# Mutating an antibody Fv against a cyanobacterial autolysin

The starting design is an antibody Fv that sits on a cell wall hydrolase autolysin from Cyanobacteriota, possibly a single domain of it. All structures and outcomes here are computed, and none comes from an experiment.

Target sequence: MRRRGKQWGGFILTLMAVLMLASPAQAQRTRVIQAPAPYNACNLRSAGGIQYRVVGTFRNGVAVTLLGESGRGWYRVQVGEEIGWMARQCLGL

Starting design: VH: QVQLVESGGGVVQPGGSLRLSCAASGFTFSNSEMHWVRQVPGKGLEWVAIIDYYGDDKYYADSVQGRFTISRDNSKKTLFLRMNSLRAEDTAVYYCAKNYFLDYVLDYWGQGTLVTVSS VL: DIQMTQSPSTLSASVGDRVTITCRASQGIHNVLAWYQQKPGKAPKLLIYKAALLQSGVPSRFSGSGSGTEFTLTITSLQPEDFATYYCQQYDQKFTFGQGTKVEIK

This is the structural model for those sequences.
Amino acid sequence: MRRRGKQWGGFILTLMAVLMLASPAQAQRTRVIQAPAPYNACNLRSAGGIQYRVVGTFRNGVAVTLLGESGRGWYRVQVGEEIGWMARQCLGL
Amino acid sequence: QVQLVESGGGVVQPGGSLRLSCAASGFTFSNSEMHWVRQVPGKGLEWVAIIDYYGDDKYYADSVQGRFTISRDNSKKTLFLRMNSLRAEDTAVYYCAKNYFLDYVLDYWGQGTLVTVSS
Amino acid sequence: DIQMTQSPSTLSASVGDRVTITCRASQGIHNVLAWYQQKPGKAPKLLIYKAALLQSGVPSRFSGSGSGTEFTLTITSLQPEDFATYYCQQYDQKFTFGQGTKVEIK
Repeated sequence: MRRRGKQWGGFILTLMAVLMLASPAQAQRTRVIQAPAPYNACNLRSAGGIQYRVVGTFRNGVAVTLLGESGRGWYRVQVGEEIGWMARQCLGL
Repeated sequence: QVQLVESGGGVVQPGGSLRLSCAASGFTFSNSEMHWVRQVPGKGLEWVAIIDYYGDDKYYADSVQGRFTISRDNSKKTLFLRMNSLRAEDTAVYYCAKNYFLDYVLDYWGQGTLVTVSS
Repeated sequence: DIQMTQSPSTLSASVGDRVTITCRASQGIHNVLAWYQQKPGKAPKLLIYKAALLQSGVPSRFSGSGSGTEFTLTITSLQPEDFATYYCQQYDQKFTFGQGTKVEIK
């Protein structure tokens, strides 16, 4: 009389794919505001350029998430609930 | 106490060049975005250029793009406008001005320097 | 680009009059508008920013209002020193002046 074993191989591949998608690349999109003295703060603007309206001002040490769009030294970012554009000098880029 | 003093204006032929200077005092120059604004005598105001605190980012009116260069020397508290390929329509009084902190208004202006482009 | 149109181009008034100048933007500019006063041979002087906020040292007879595309500057009791040219400026996108309004003595 013969008994059969059980197998669980399929679930390991799913867990590995999820872990690989949560890679360090997402952590590298986070910056910290680092304006030089004496301001120690940076403007968030409605578009990428000093010709555009300031929508908020944020102190050094505040976390900034890069949203992927950039050009001419300006980066589209999220700071708290606000979305706008910030100069590369503010982001250490 | 804020003071902005323009210099370097004069008469120049079409195609010529000039460099304007603006000496600043009575405020922390490196904390201000700086502007050039011009006015044809007896006419309205036309914005020309802006430069950020550090001198890294600059923006120009379409009418001067590629011919004018704004720059600053924060150690000397001086703003500059180099004007190349000058045309008759560039004849104007040129003002330097500073923005109000955080609000982007031209709260203080110099008294201007006249540039005349004529044959 | 945003065009700024002032009206009227010239206005004749007497001391004590209430004067209203309008400025229209070709597209919405929120409240991001300034008013300047200029006397002959002088640099412009900031009066009002963010459509309605008085600059320090500006007399309370000056007031501003509006948002979006339509803005007004009002002088509630014109004084002799108020005969000048007035400019609006949008600073929402780039920097555009209106063509000016000259306020002359009647």

Binder residues carry H: (heavy chain) or L: (light chain), and unprefixed residues are the target's. Numbering is sequential along each chain, without an antibody scheme.

CDR-H1 rests on Tyr39 and forms a salt bridge from H:Glu33 to Arg45. CDR-H2 covers Pro36, Ile50, Trp74 and Gln89, while CDR-H3 reaches Arg45, Val54 and Thr57. CDR-L3 follows the loop from Gln51 to Arg53, making backbone hydrogen bonds and a salt bridge from L:Asp92 to Arg53. Each variant is built on, and compared with, the best design so far.

## H:Asp56 to Ser, H:Tyr104 to Trp, L:Phe95 to Arg

H:Asp56 hydrogen-bonds to Gln89, H:Tyr104 bonds to Arg45 and leans on Val54, and L:Phe95 lies against Gln51. The variant ranks about level and is not kept. H:Trp104 retains only Val54 and the other replacements graze their partners, though H:Tyr54 picks up Gln89, perhaps compensating.

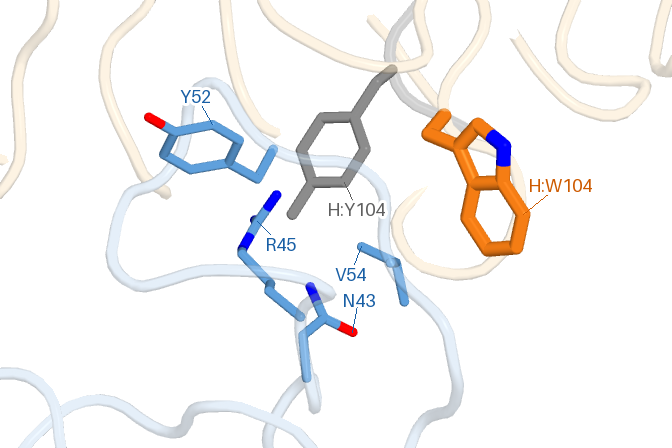
H:Tyr104 to Trp near Arg45 and Val54, with the old side chain gray, the new one orange and target residues blue. Dashes in these pictures mark polar contacts in a single prediction; the text counts only contacts that most of the models share.

## H:Ile50 to Asp, H:Tyr59 to Arg, H:Tyr104 to Phe

The original residues touch, respectively, the target's Ile50, Gln51, and Arg45 with Val54. The predicted effect is negative, and no reliable pose emerges. Placing a charge against nonpolar Ile50 may be costly, but the three mutations cannot be separated.

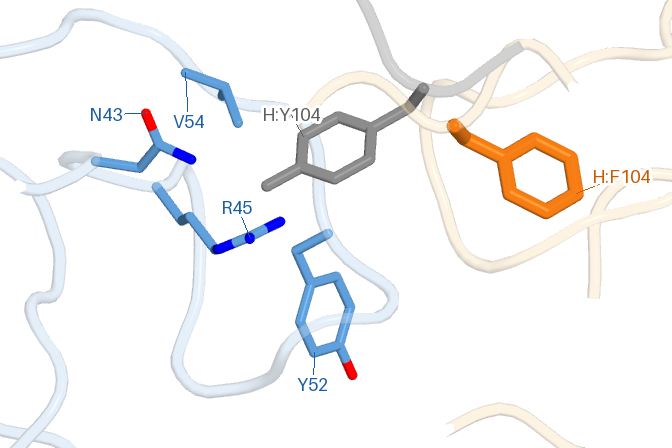
H:Tyr104 to Phe, overlaid on the earlier pose near Arg45 and Val54.

## H:Phe101 to His

H:Phe101 only brushes Tyr39. The variant is a better predicted binder and is carried forward. Histidine just reaches Asn43, and L:Lys94 stops packing against Gln51, so the contacts do not explain the gain.

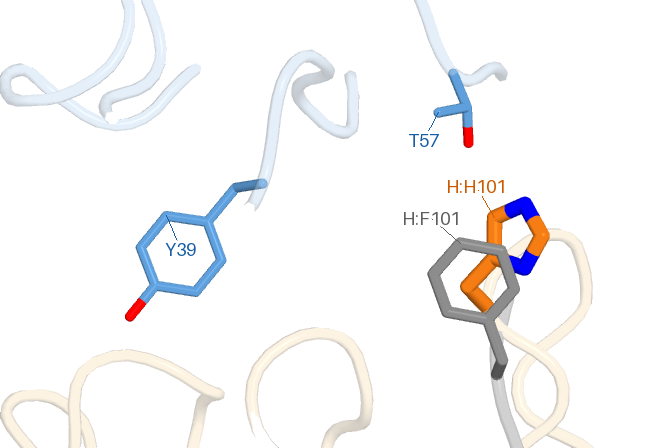
H:Phe101 to His, with Tyr39 and Thr57.

## H:Tyr54 to Val, H:Asp57 to Gly, H:Tyr59 to Asp

In CDR-H2, H:Tyr54 touches Pro36 and Gln89, H:Asp57 touches Ile50, and H:Tyr59 touches Gln51. This variant ranks far worse and cannot be placed with confidence. Shrinking all three side chains probably removes too much contact surface.

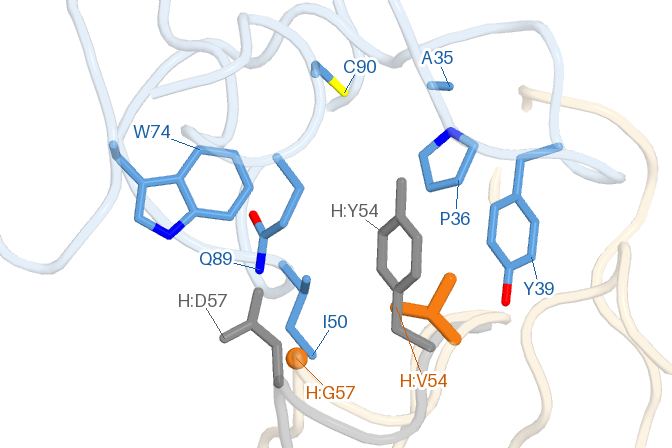
H:Tyr54 to Val and H:Asp57 to Gly, overlaid on the earlier pose near Pro36, Ile50, Trp74 and Gln89.

## H:Leu102 to Pro

H:Leu102 rests against Thr57. With proline the modelled interaction gets stronger, and the mutation stays. Proline itself only skims Val54 and Thr57, but H:Ser30 now meets Pro38, H:Tyr53 hydrogen-bonds to Asn43, and H:Tyr54 bonds to the Pro36 backbone. A stiffer CDR-H3 may seat the neighbouring loops better.

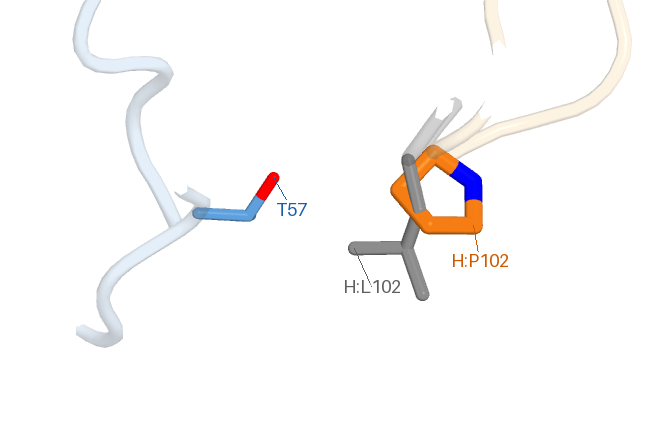
H:Leu102 to Pro beside Thr57.

## L:Asp92 to Val

L:Asp92 holds Arg53 through both a backbone hydrogen bond and a salt bridge. The variant is predicted to bind far worse, with no dependable pose. Valine cannot pair with arginine's charge, which is the likely cause.

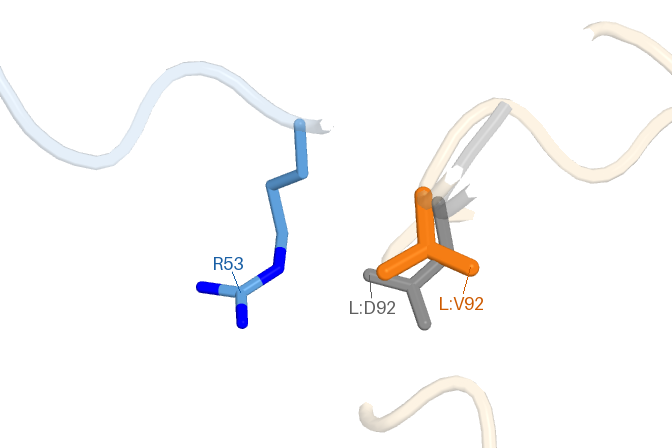
L:Asp92 to Val, overlaid on the earlier pose beside Arg53.

## H:Glu33 to Ala

H:Glu33 forms the salt bridge with Arg45. The predicted effect is strongly negative, and the placement becomes uncertain. Because this is the only mutation, it suggests that Arg45 needs its acidic partner.

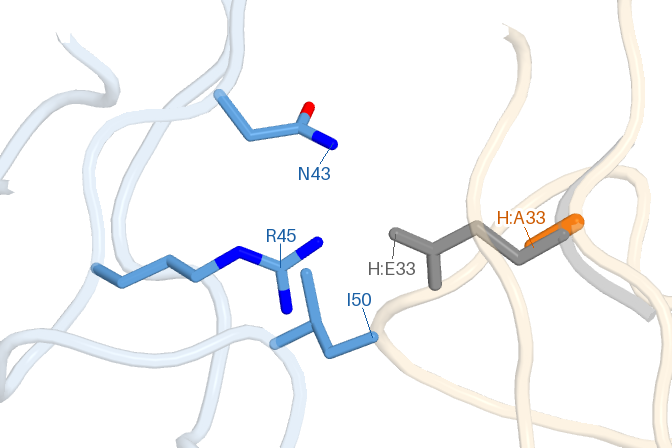
H:Glu33 to Ala, overlaid on the earlier pose near Asn43, Arg45 and Ile50.

## H:Glu33 to Asp, H:Tyr104 to Glu, L:Phe95 to Glu

H:Glu33 pairs with Arg45, while the two rings lie against Val54 and Gln51. The result is a much poorer predicted binder without a settled pose. Aspartate may be too short to reach Arg45, or glutamates may be poor substitutes for aromatic packing.

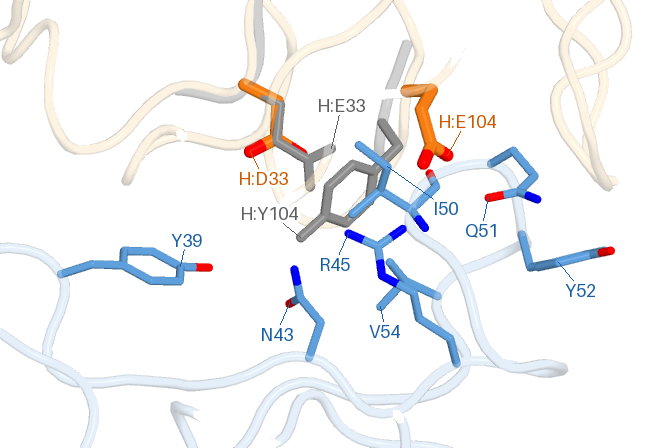
H:Tyr104 to Glu and H:Glu33 to Asp, overlaid on the earlier pose near Arg45 and Val54.

## H:His101 to Phe, L:Val32 to Tyr, L:Asp92 to Val

H:His101 by now touches Thr57, and both light-chain residues engage Arg53. The variant ranks worse and adopts a different pose. H:Phe101 lands on Ala87, Gln89 and Cys90, L:Tyr32 meets Val54 and Thr57, and L:Val92 makes backbone hydrogen bonds to Arg45 and Val54. Losing the Arg53 salt bridge may help the binder shift.

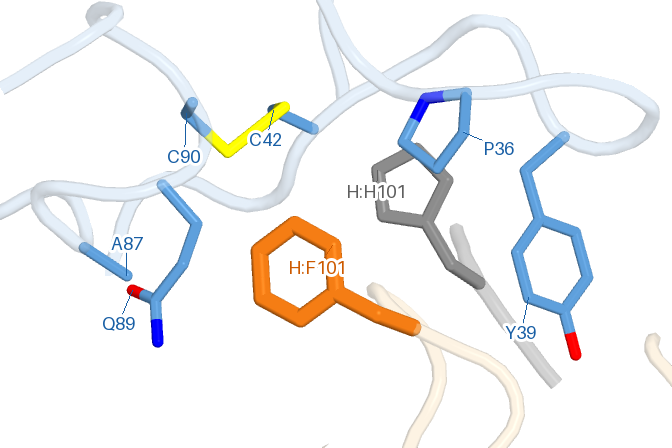
H:His101 to Phe near Ala87, Gln89 and Cys90, with the old binder overlaid on the new pose.

## H:Asn31 to Ser, H:His101 to Phe, L:Gln93 to Glu

H:Asn31 contacts Tyr39 and bonds to its backbone, H:His101 touches Thr57, and L:Gln93 rests on Tyr52. This combination is predicted to bind better, and all three mutations are kept.

H:Phe101, which earlier hardly reached the target, now nestles among Tyr39, Ala41, Asn43 and Thr57. H:Ser31 bonds to the Ala37 backbone, and L:Glu93 stays on Tyr52. H:Asp56 gains a salt bridge with Arg88, while H:Tyr53 leaves Tyr39 and Asn43. The earlier proline may help the ring fit, though no single mutation can be credited.

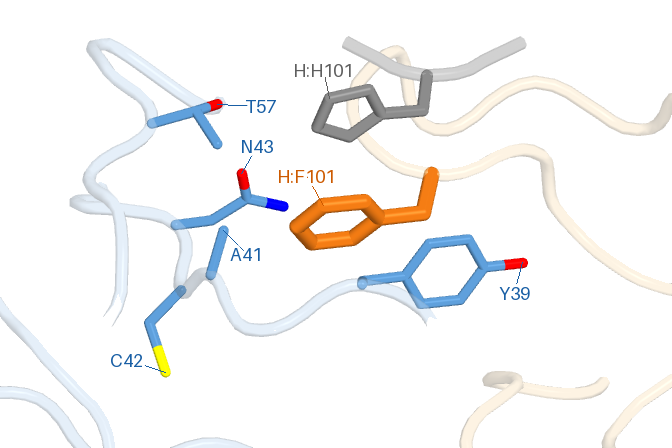
H:His101 to Phe among Tyr39, Ala41, Cys42, Asn43 and Thr57.

## H:Phe101 to Val

H:Phe101 spans the patch from Tyr39 to Thr57. With valine the modelled interaction gets much weaker. The new residue makes no lasting contact, and H:Asp57 loses its hydrogen bonds to the Ile50 backbone and Trp74. Valine seems too short for a site that accepts a histidine or phenylalanine ring.

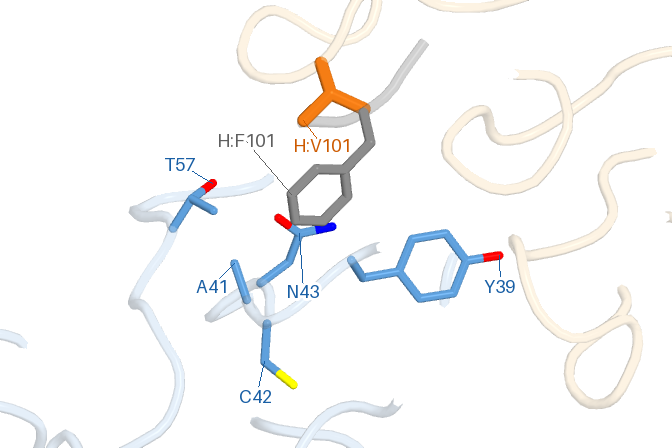
H:Phe101 to Val near Tyr39, Ala41, Asn43 and Thr57.

## L:Asp92 to Val

In the updated design, L:Asp92 still makes both of its bonds to Arg53. The variant is a poorer predicted binder. Valine keeps the backbone bond and touches Arg53, but the salt bridge is gone. L:His30 and L:Val32 also let go of Arg53, and L:Phe95 leaves Gln51, suggesting that the charge pair steadies the surrounding contacts.

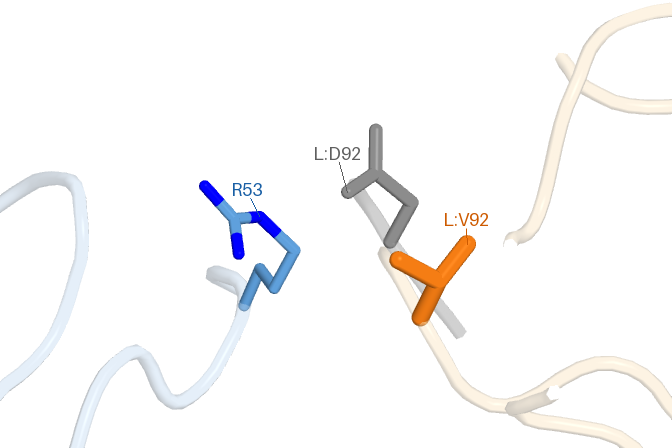
L:Asp92 to Val beside Arg53.

## H:Asp56 to Glu, L:Val32 to Tyr, L:Asp92 to Val

H:Asp56 bonds to Arg88 and Gln89, and the light-chain pair engages Arg53. The predicted effect is negative. H:Glu56 preserves both bonds, L:Tyr32 only grazes Val54, and L:His30 leaves Arg53. The missing salt bridge at L:Val92 is the likeliest cause, since that mutation also ranks worse alone.

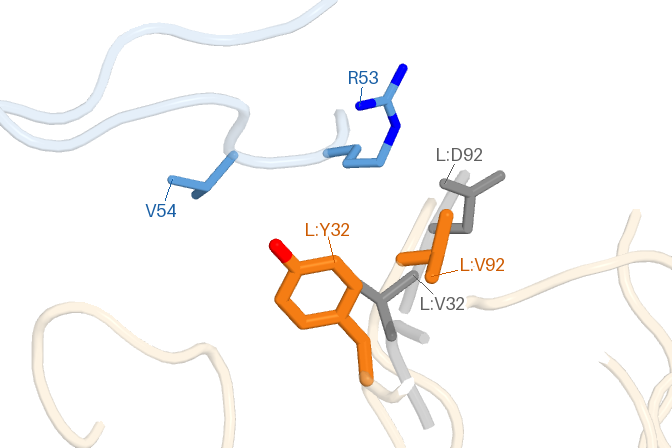
L:Asp92 to Val and L:Val32 to Tyr, with Arg53 and Val54.

## L:Val32 to Tyr

L:Val32 sits against Arg53. Predicted binding is essentially unchanged, and the variant is set aside. Tyrosine keeps that contact and adds a hydrogen bond to the Val54 backbone, which may only repay the cost of shedding water.

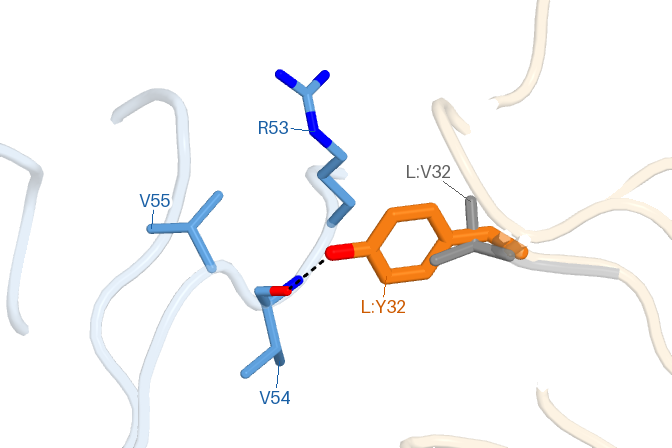
L:Val32 to Tyr near Arg53, Val54 and Val55.

## H:Tyr53 to Pro, H:Lys58 to Ile, L:Val32 to Tyr

H:Tyr53 touches Pro36, H:Lys58 brushes Ile50, and L:Val32 lies on Arg53. The variant ranks better and becomes the best design so far. L:Tyr32 again meets Arg53 and the Val54 backbone, H:Phe101 extends to Cys42, and L:Lys94 packs against Gln51.

Neither new heavy-chain residue makes steady contact. Yet tyrosine alone was neutral, so one or both probably contribute, perhaps by shaping CDR-H2 or removing a positive charge near an arginine-rich surface.

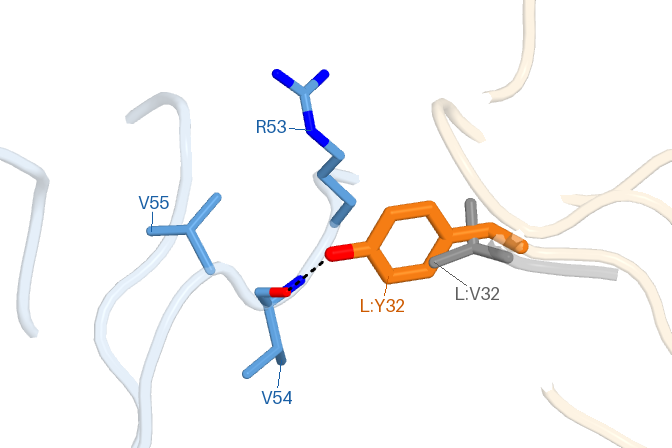
L:Val32 to Tyr, shown with Arg53, Val54 and Val55.

## L:Leu53 to Ile

L:Leu53, in CDR-L2, has no persistent contact with the target. The variant ranks about the same and is not adopted. Isoleucine also stays clear of the interface, and H:Phe101 loses its Cys42 contact at no apparent cost.

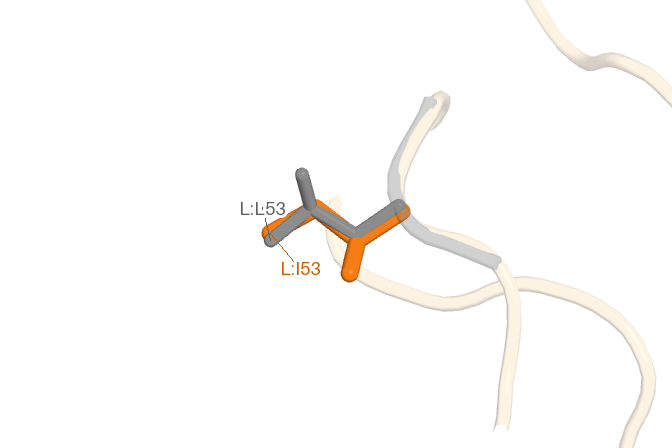
L:Leu53 to Ile, with no target residue close enough to draw.

## The final design and what the target wants

The best design overall carries H:Ser31, H:Pro53, H:Ile58, H:Pro102, L:Tyr32 and L:Glu93, with H:Phe101 restored. It ranks far better than the start, and its interface is predicted with confidence.

Final design: VH: QVQLVESGGGVVQPGGSLRLSCAASGFTFSSSEMHWVRQVPGKGLEWVAIIDPYGDDIYYADSVQGRFTISRDNSKKTLFLRMNSLRAEDTAVYYCAKNYFPDYVLDYWGQGTLVTVSS VL: DIQMTQSPSTLSASVGDRVTITCRASQGIHNYLAWYQQKPGKAPKLLIYKAALLQSGVPSRFSGSGSGTEFTLTITSLQPEDFATYYCQQYDEKFTFGQGTKVEIK

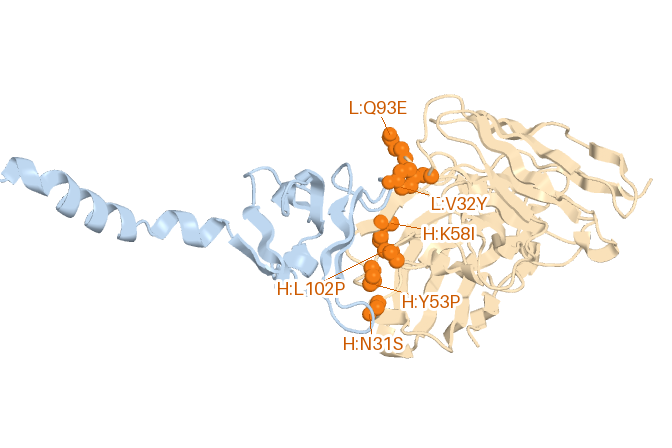
The whole final complex, target pale blue and binder pale orange, with side chains that differ from the start as orange spheres.

The predictions favor acidic partners for the target's arginines, above all H:Glu33 for Arg45 and L:Asp92 for Arg53. H:Asp56 meets Arg88 and Gln89, but seems less essential. They also favor a ring at H:101, with phenylalanine covering Tyr39, Ala41, Asn43 and Thr57 in the final design, followed by proline at H:102.

The loop from Ile50 to Val54 supplies much of the remaining interface. H:Ile50 and H:Asp57 cover Ile50, aromatic H:Tyr59 and L:Phe95 meet Gln51, H:Tyr104 rests on Val54, and CDR-L3 pairs with the backbone. These side chains were changed only in groups, so their individual roles are less certain.

The predictions argue against neutralizing H:Glu33 or L:Asp92, shrinking H:101 to valine, or replacing several packing residues at once with small or charged ones.